Edits to a minibinder against bacterial S23 ribosomal protein

Target, bacterial S23 ribosomal protein: MNKFTFFDLRVYQESKALVKEVYKLLKKFPKFEVYALGDQLRRAVISVPSNIAEGSGRFSIKEKIHFIEIAYGSLAELLCQLDIAYDLDYITKEEFENEQERINVIGKQLSGLRSSFEKQLQPANR

Starting binder: MDEELSRRIVRILRRQFRRFLRAFRRAGARFGGSSDDYHEVFWDHLSDFRKKVKAEVRREIRKARR

Predicted complex (target, then binder):
Amino acid sequence: MNKFTFFDLRVYQESKALVKEVYKLLKKFPKFEVYALGDQLRRAVISVPSNIAEGSGRFSIKEKIHFIEIAYGSLAELLCQLDIAYDLDYITKEEFENEQERINVIGKQLSGLRSSFEKQLQPANR
Amino acid sequence: MDEELSRRIVRILRRQFRRFLRAFRRAGARFGGSSDDYHEVFWDHLSDFRKKVKAEVRREIRKARR
């Protein structure tokens, strides 16, 4: 089982669950946010699984790392946007904290995956 | 008016996040390939950045609610 498929990755599955949860939260936003903060949130959260999938399809280890880093940046951007949504009273403290925990778990998984690929680029450290 | 506030908030978010990413890349992103603590370093810097963004946005919200 040396072949990597993004459909079997736990991090990809968790990122899809995050998309679903954020879309539920977006339904509660005022209509004027559809093309403002709501659009930003949607773009950031969809970017996470999209870049995980893109990286998994690349043969170059450097390209895989690149797409993981993009996905990671999207998680950070999403967290900031959700934090602001909480400040605007669009989501509750509990809702923000639940998504913050999901984002943290996914971030740790991406960091671990990135570290694994980085070791494949480096000469063996023996 | 609420739409104008929302546009200002989006502008703040985008500007400040780009500044954060540039600062992180200079400080360690080009060296982070060998770091096992990439997650912790990134999120530590992000924590300070979030505080800055929230303060600016909260001020805009207070102005709009007066």

Every structure and binding outcome here is a computed prediction, not a measurement.

1. Problem: Do the binder edits p.His39Phe and p.Lys54Glu undermine the reference (the best design so far, initially the starting binder)? Solution: Yes, predicted binding falls sharply. In helix 2, His39 hydrogen-bonds to target Tyr72 and Asn104, and Lys54 forms salt bridges with target Asp83 and Asp87. Phenylalanine cannot make those hydrogen bonds, and glutamate may repel the aspartates. The mutant cannot be placed reliably, however, and neither edit is tested alone.

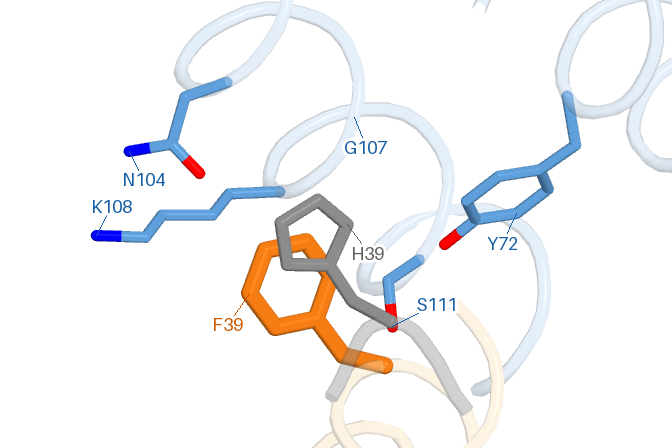
Edit p.His39Phe, with the old side chain gray, the new one orange, and target residues including Tyr72 and Asn104 blue. In every panel, a dashed line is a polar contact in that particular model; some don't hold up in repeat predictions, and the text doesn't count them.

2. Problem: Is the effect of p.Phe17Arg on affinity positive, negative, or null? Solution: Roughly null, as modelled. In helix 1, Phe17 rests against target Gly73 and Glu77. Arginine gives up the glycine contact but forms a salt bridge with Glu77, while binder Leu13 loses target Cys80. The charge pair may offset the lost packing.

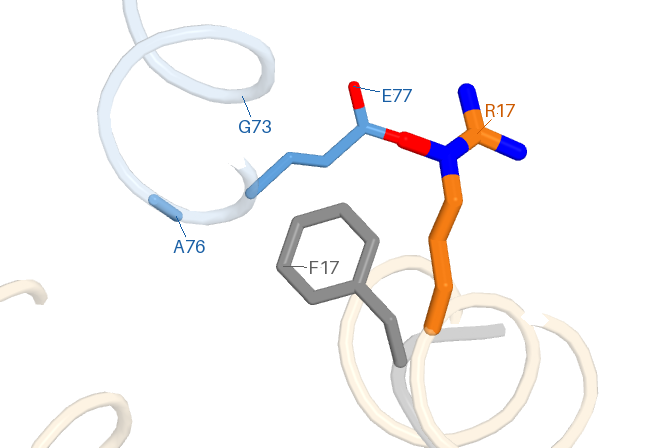
Edit p.Phe17Arg beside target Gly73, Ala76 and Glu77.

3. Problem: If the reference acquires p.Ser6Lys, which way does binding move? Solution: Steeply downward, the prediction says. Ser6 in helix 1 touches target Phe32 and hydrogen-bonds to target Glu33. Lysine bonds to the Phe32 backbone instead and reaches target Ala36. Despite its complementary charge, it makes no salt bridge with Glu33, suggesting that serine's short reach matters.

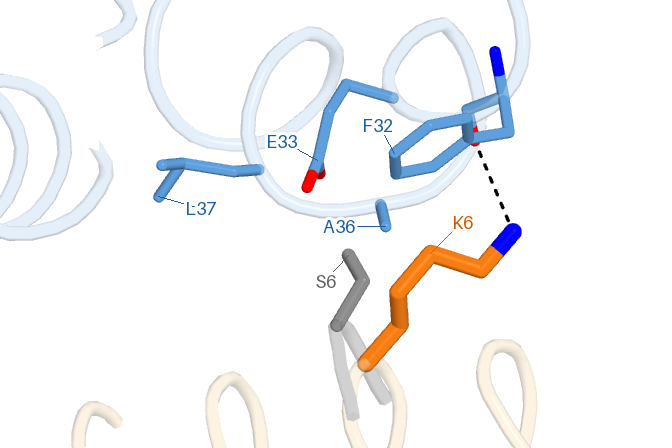
Edit p.Ser6Lys near target Phe32, Glu33 and Ala36.

4. Problem: The edit p.Ser35Ala would impair recognition of the target. True? Solution: Not true; recognition is predicted to improve. Ser35 in helix 2 has no lasting target contact, whereas alanine sits against target Ser111 and hydrogen-bonds to it through the binder backbone. Alanine favors helices and may steady this segment. This mutant becomes the reference.

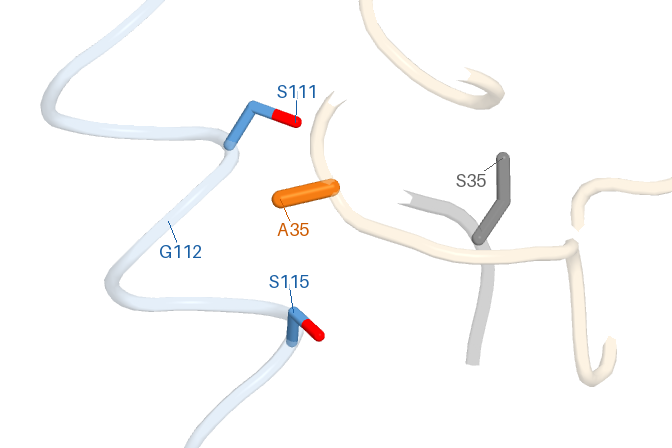
Edit p.Ser35Ala near target Ser111, Gly112 and Ser115, with the old binder overlaid on the new pose.

5. Problem: Were the binder to carry p.Lys54Arg, how would it fare? Solution: It is expected to bind less well than the reference. Arginine keeps the salt bridges to target Asp83 and Asp87 but loses lysine's packing against Asp83. Shape appears to matter here alongside charge.

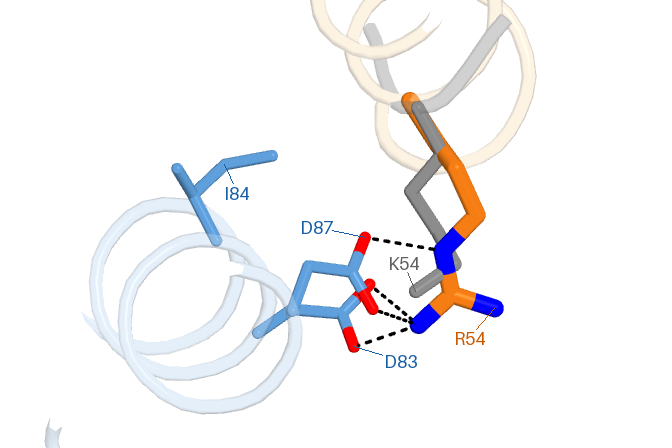
Edit p.Lys54Arg with target Asp83, Ile84 and Asp87.

6. Problem: Do p.Leu13Lys and p.Arg50Gly make the binder bind better? Solution: No, computed binding is far worse. Lys13 in helix 1 keeps leucine's contacts with target Cys80 and Gln81 and adds target partners: Gln40 by hydrogen bond, Glu77 by salt bridge and Ile84 by packing. Gly50 in helix 2 loses arginine's contact with target Cys80 and salt bridge to target Asp83. That loss, glycine's flexibility or the cost of burying lysine could outweigh the gains.

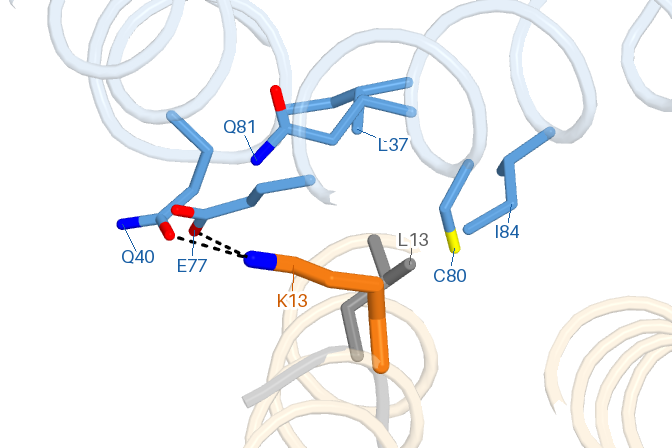
Edit p.Leu13Lys among target Gln40, Glu77, Cys80, Gln81 and Ile84.

7. Problem: Does p.Met1Pro undermine what the reference does well? Solution: No, it is predicted to keep pace. Met1, in the binder's opening loop, lies against target Phe32 and Leu88, while proline makes no persistent contact. These terminal contacts probably contribute little.

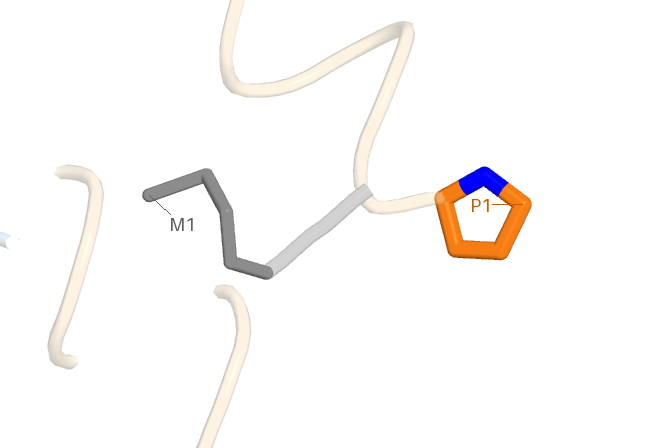
Edit p.Met1Pro, with the old binder overlaid on the new pose and no target residue near enough to draw.

8. Problem: Is the effect of p.Arg50Ile on affinity positive, negative, or null? Solution: Negative, by prediction. Isoleucine keeps target Cys80 and adds target Leu79, but forfeits the salt bridge to target Asp83. Among other shifts, binder Trp43 gains target Tyr72 and Ile103, and binder Leu46 loses Leu79. The new contacts apparently cannot replace arginine's pairing.

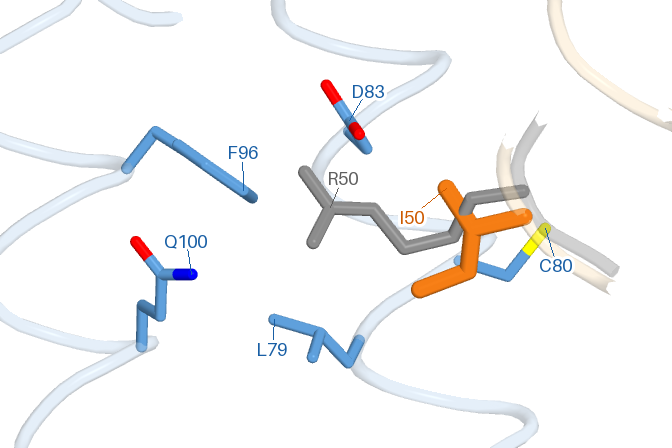
Edit p.Arg50Ile beside target Leu79, Cys80 and Asp83.

9. Problem: Supposing the reference acquires p.Leu13Ala, which way does binding move? Solution: Probably nowhere; modelled binding stays about flat. Alanine loses leucine's contacts with target Cys80 and Gln81 and only grazes target Ile84. Neighboring contacts rearrange, and the backbone of binder Gly33 gains a hydrogen bond to target Ser115, which may compensate.

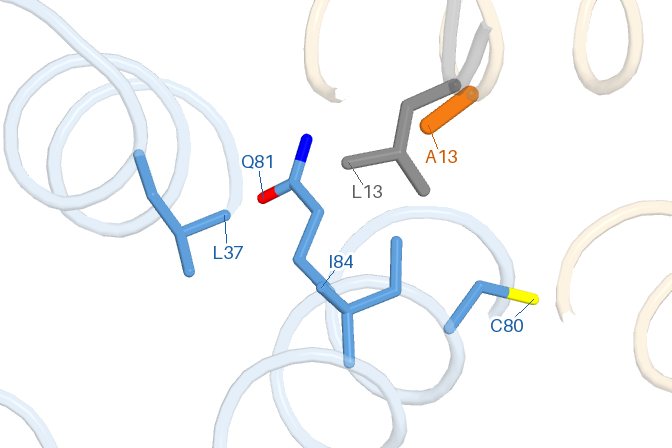
Edit p.Leu13Ala near target Cys80, Gln81 and Ile84.

10. Problem: The edit p.Phe17Leu would impair recognition. True? Solution: Not true; predicted recognition holds steady. Leucine stays against target Glu77 and trades target Gly73 for Cys80, while binder Leu13 loses target Gln81. As with arginine here, the aromatic ring seems dispensable.

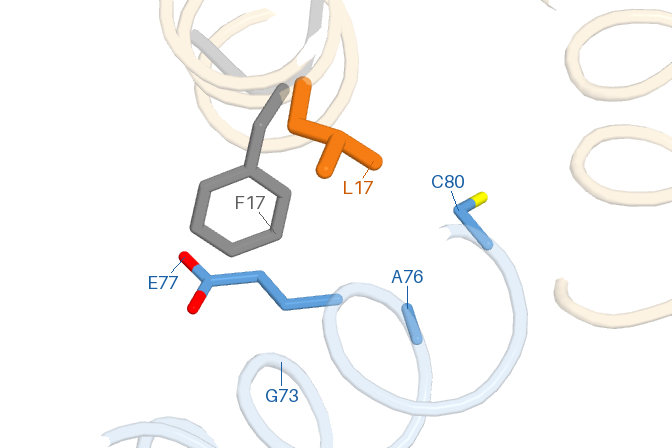
Edit p.Phe17Leu with target Gly73, Glu77 and Cys80.

11. Problem: Were the binder to carry p.Arg30His, how would it fare? Solution: It is expected to be on par with the reference. Neither side chain holds a target contact from this helix 1 position, which probably explains the indifference.

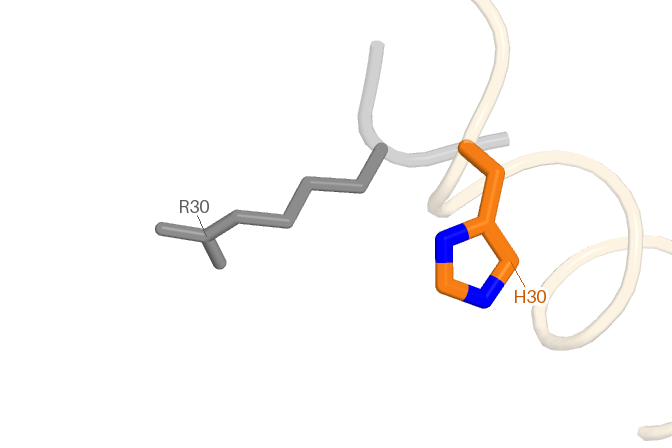
Edit p.Arg30His, with the old binder superposed on the new pose and no target residue close enough to show.

12. Problem: Does p.Ser6Trp make the binder bind better? Solution: No, predicted binding is much weaker. Tryptophan meets target Ala36 and Leu37 but abandons target Phe32 and the hydrogen bond to target Glu33. Binder Ile9 and Val10 also lose target Leu88 and Ala36, respectively. Like lysine, it is larger than serine and drops the Glu33 bond, so the site seems to suit a small polar residue.

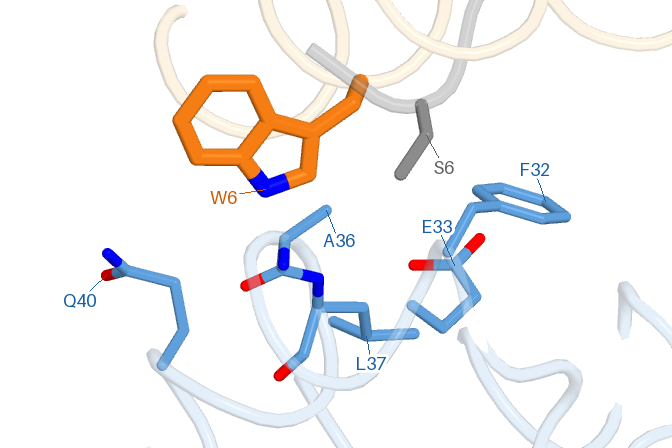
Edit p.Ser6Trp among target Phe32, Glu33, Ala36 and Leu37.

13. Problem: Does p.Arg50Lys undermine what the reference does well? Solution: Yes, computed binding declines. Lysine retains both the contact with target Cys80 and the salt bridge to target Asp83, so the contacts do not explain the result. Arginine's broad guanidinium group may simply pair better with this carboxylate.

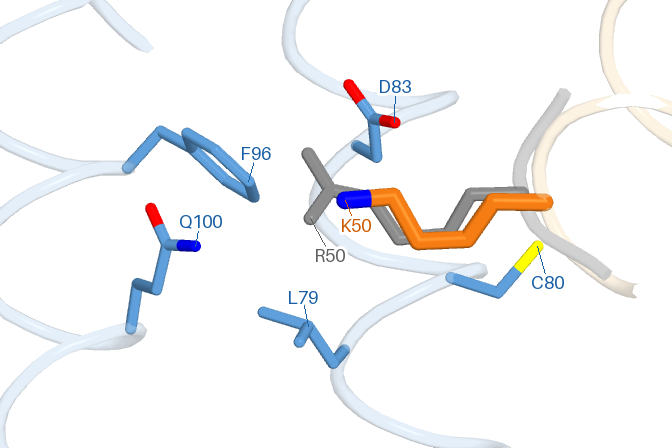
Edit p.Arg50Lys near target Leu79, Cys80 and Asp83.

14. Problem: Is the joint effect of p.Phe17Arg and p.Arg50Ile on affinity positive, negative, or null? Solution: Negative, as modelled. Binder Arg17 again gains a salt bridge to target Glu77, while binder Ile50 exchanges the one to target Asp83 for packing against target Leu79. This matches the single mutants and suggests that one charge pair cannot substitute for the other.

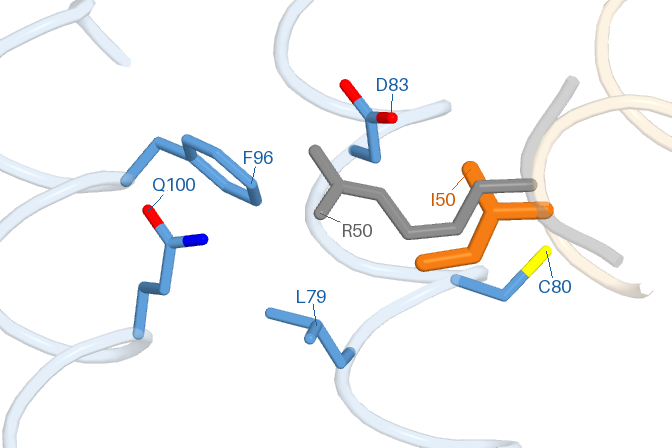
Edit p.Arg50Ile with target Leu79, Cys80 and Asp83.

15. Problem: If the reference acquires p.Ile61Arg, which way does binding move? Solution: Upward, the prediction says. Late in helix 2, the reference's Ile61 only brushes target Leu88. Arginine packs against it and hydrogen-bonds to the backbone of target Asp87, so a long hydrocarbon stem with a polar tip plausibly serves both partners. This mutant becomes the reference, retaining p.Ser35Ala.

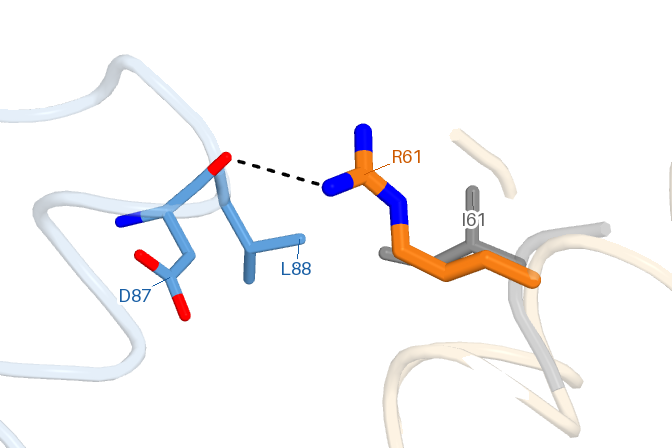
Edit p.Ile61Arg beside target Asp87 and Leu88.

16. Problem: Together, p.Glu3Leu and p.Leu21Asp would impair recognition. True? Solution: Not true; recognition is expected to improve. Both lie in helix 1. Glu3 scarcely reaches target Phe32, whereas leucine gives that aromatic residue a nonpolar partner. Leu21 only skims target Gly73, and aspartate has no stable contact. Binder Arg50 also loses a contact with target Leu79. The Phe32 packing may help, but neither edit is isolated. Both are carried forward.

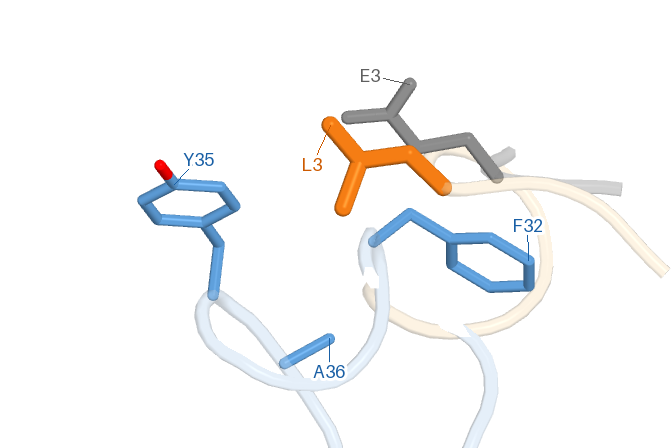
Edit p.Glu3Leu near target Phe32, Tyr35 and Ala36.

The best design overall combines p.Glu3Leu, p.Leu21Asp, p.Ser35Ala and p.Ile61Arg. Its interface is confidently modelled, and it is predicted to bind far better than the starting binder.

Final binder: MDLELSRRIVRILRRQFRRFDRAFRRAGARFGGSADDYHEVFWDHLSDFRKKVKAEVRRERRKARR

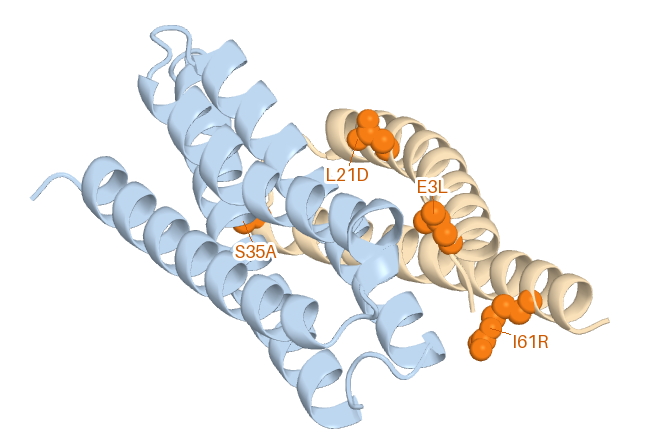
The whole final complex, with the target pale blue, the binder pale orange and side chains that differ from the start as orange spheres.

Against this target, the predictions favor a largely nonpolar face supported by well-placed polar groups. Binder Phe42, Trp43, Leu46, Phe49, Val53 and Val57 cover the target helix from Tyr72 to Ile84, and binder His39 hydrogen-bonds to target Tyr72 and Asn104, though none of these positions is tested alone. The clearest preferences are a small hydrogen-bonding Ser6 facing target Glu33, Arg50 facing target Asp83, and Lys54 bridging target Asp83 and Asp87.

At the margins, the predictions favor a compact Ala35 against target Ser111, a long Arg61 against target Leu88, and a nonpolar Leu3 against target Phe32, tested only together with Asp21. Binder positions 1, 13, 17 and 30 tolerate the single edits tried. The predictions argue against large side chains at position 6, replacing Arg50, and treating lysine and arginine as interchangeable at 50 or 54. They also disfavor p.His39Phe combined with p.Lys54Glu.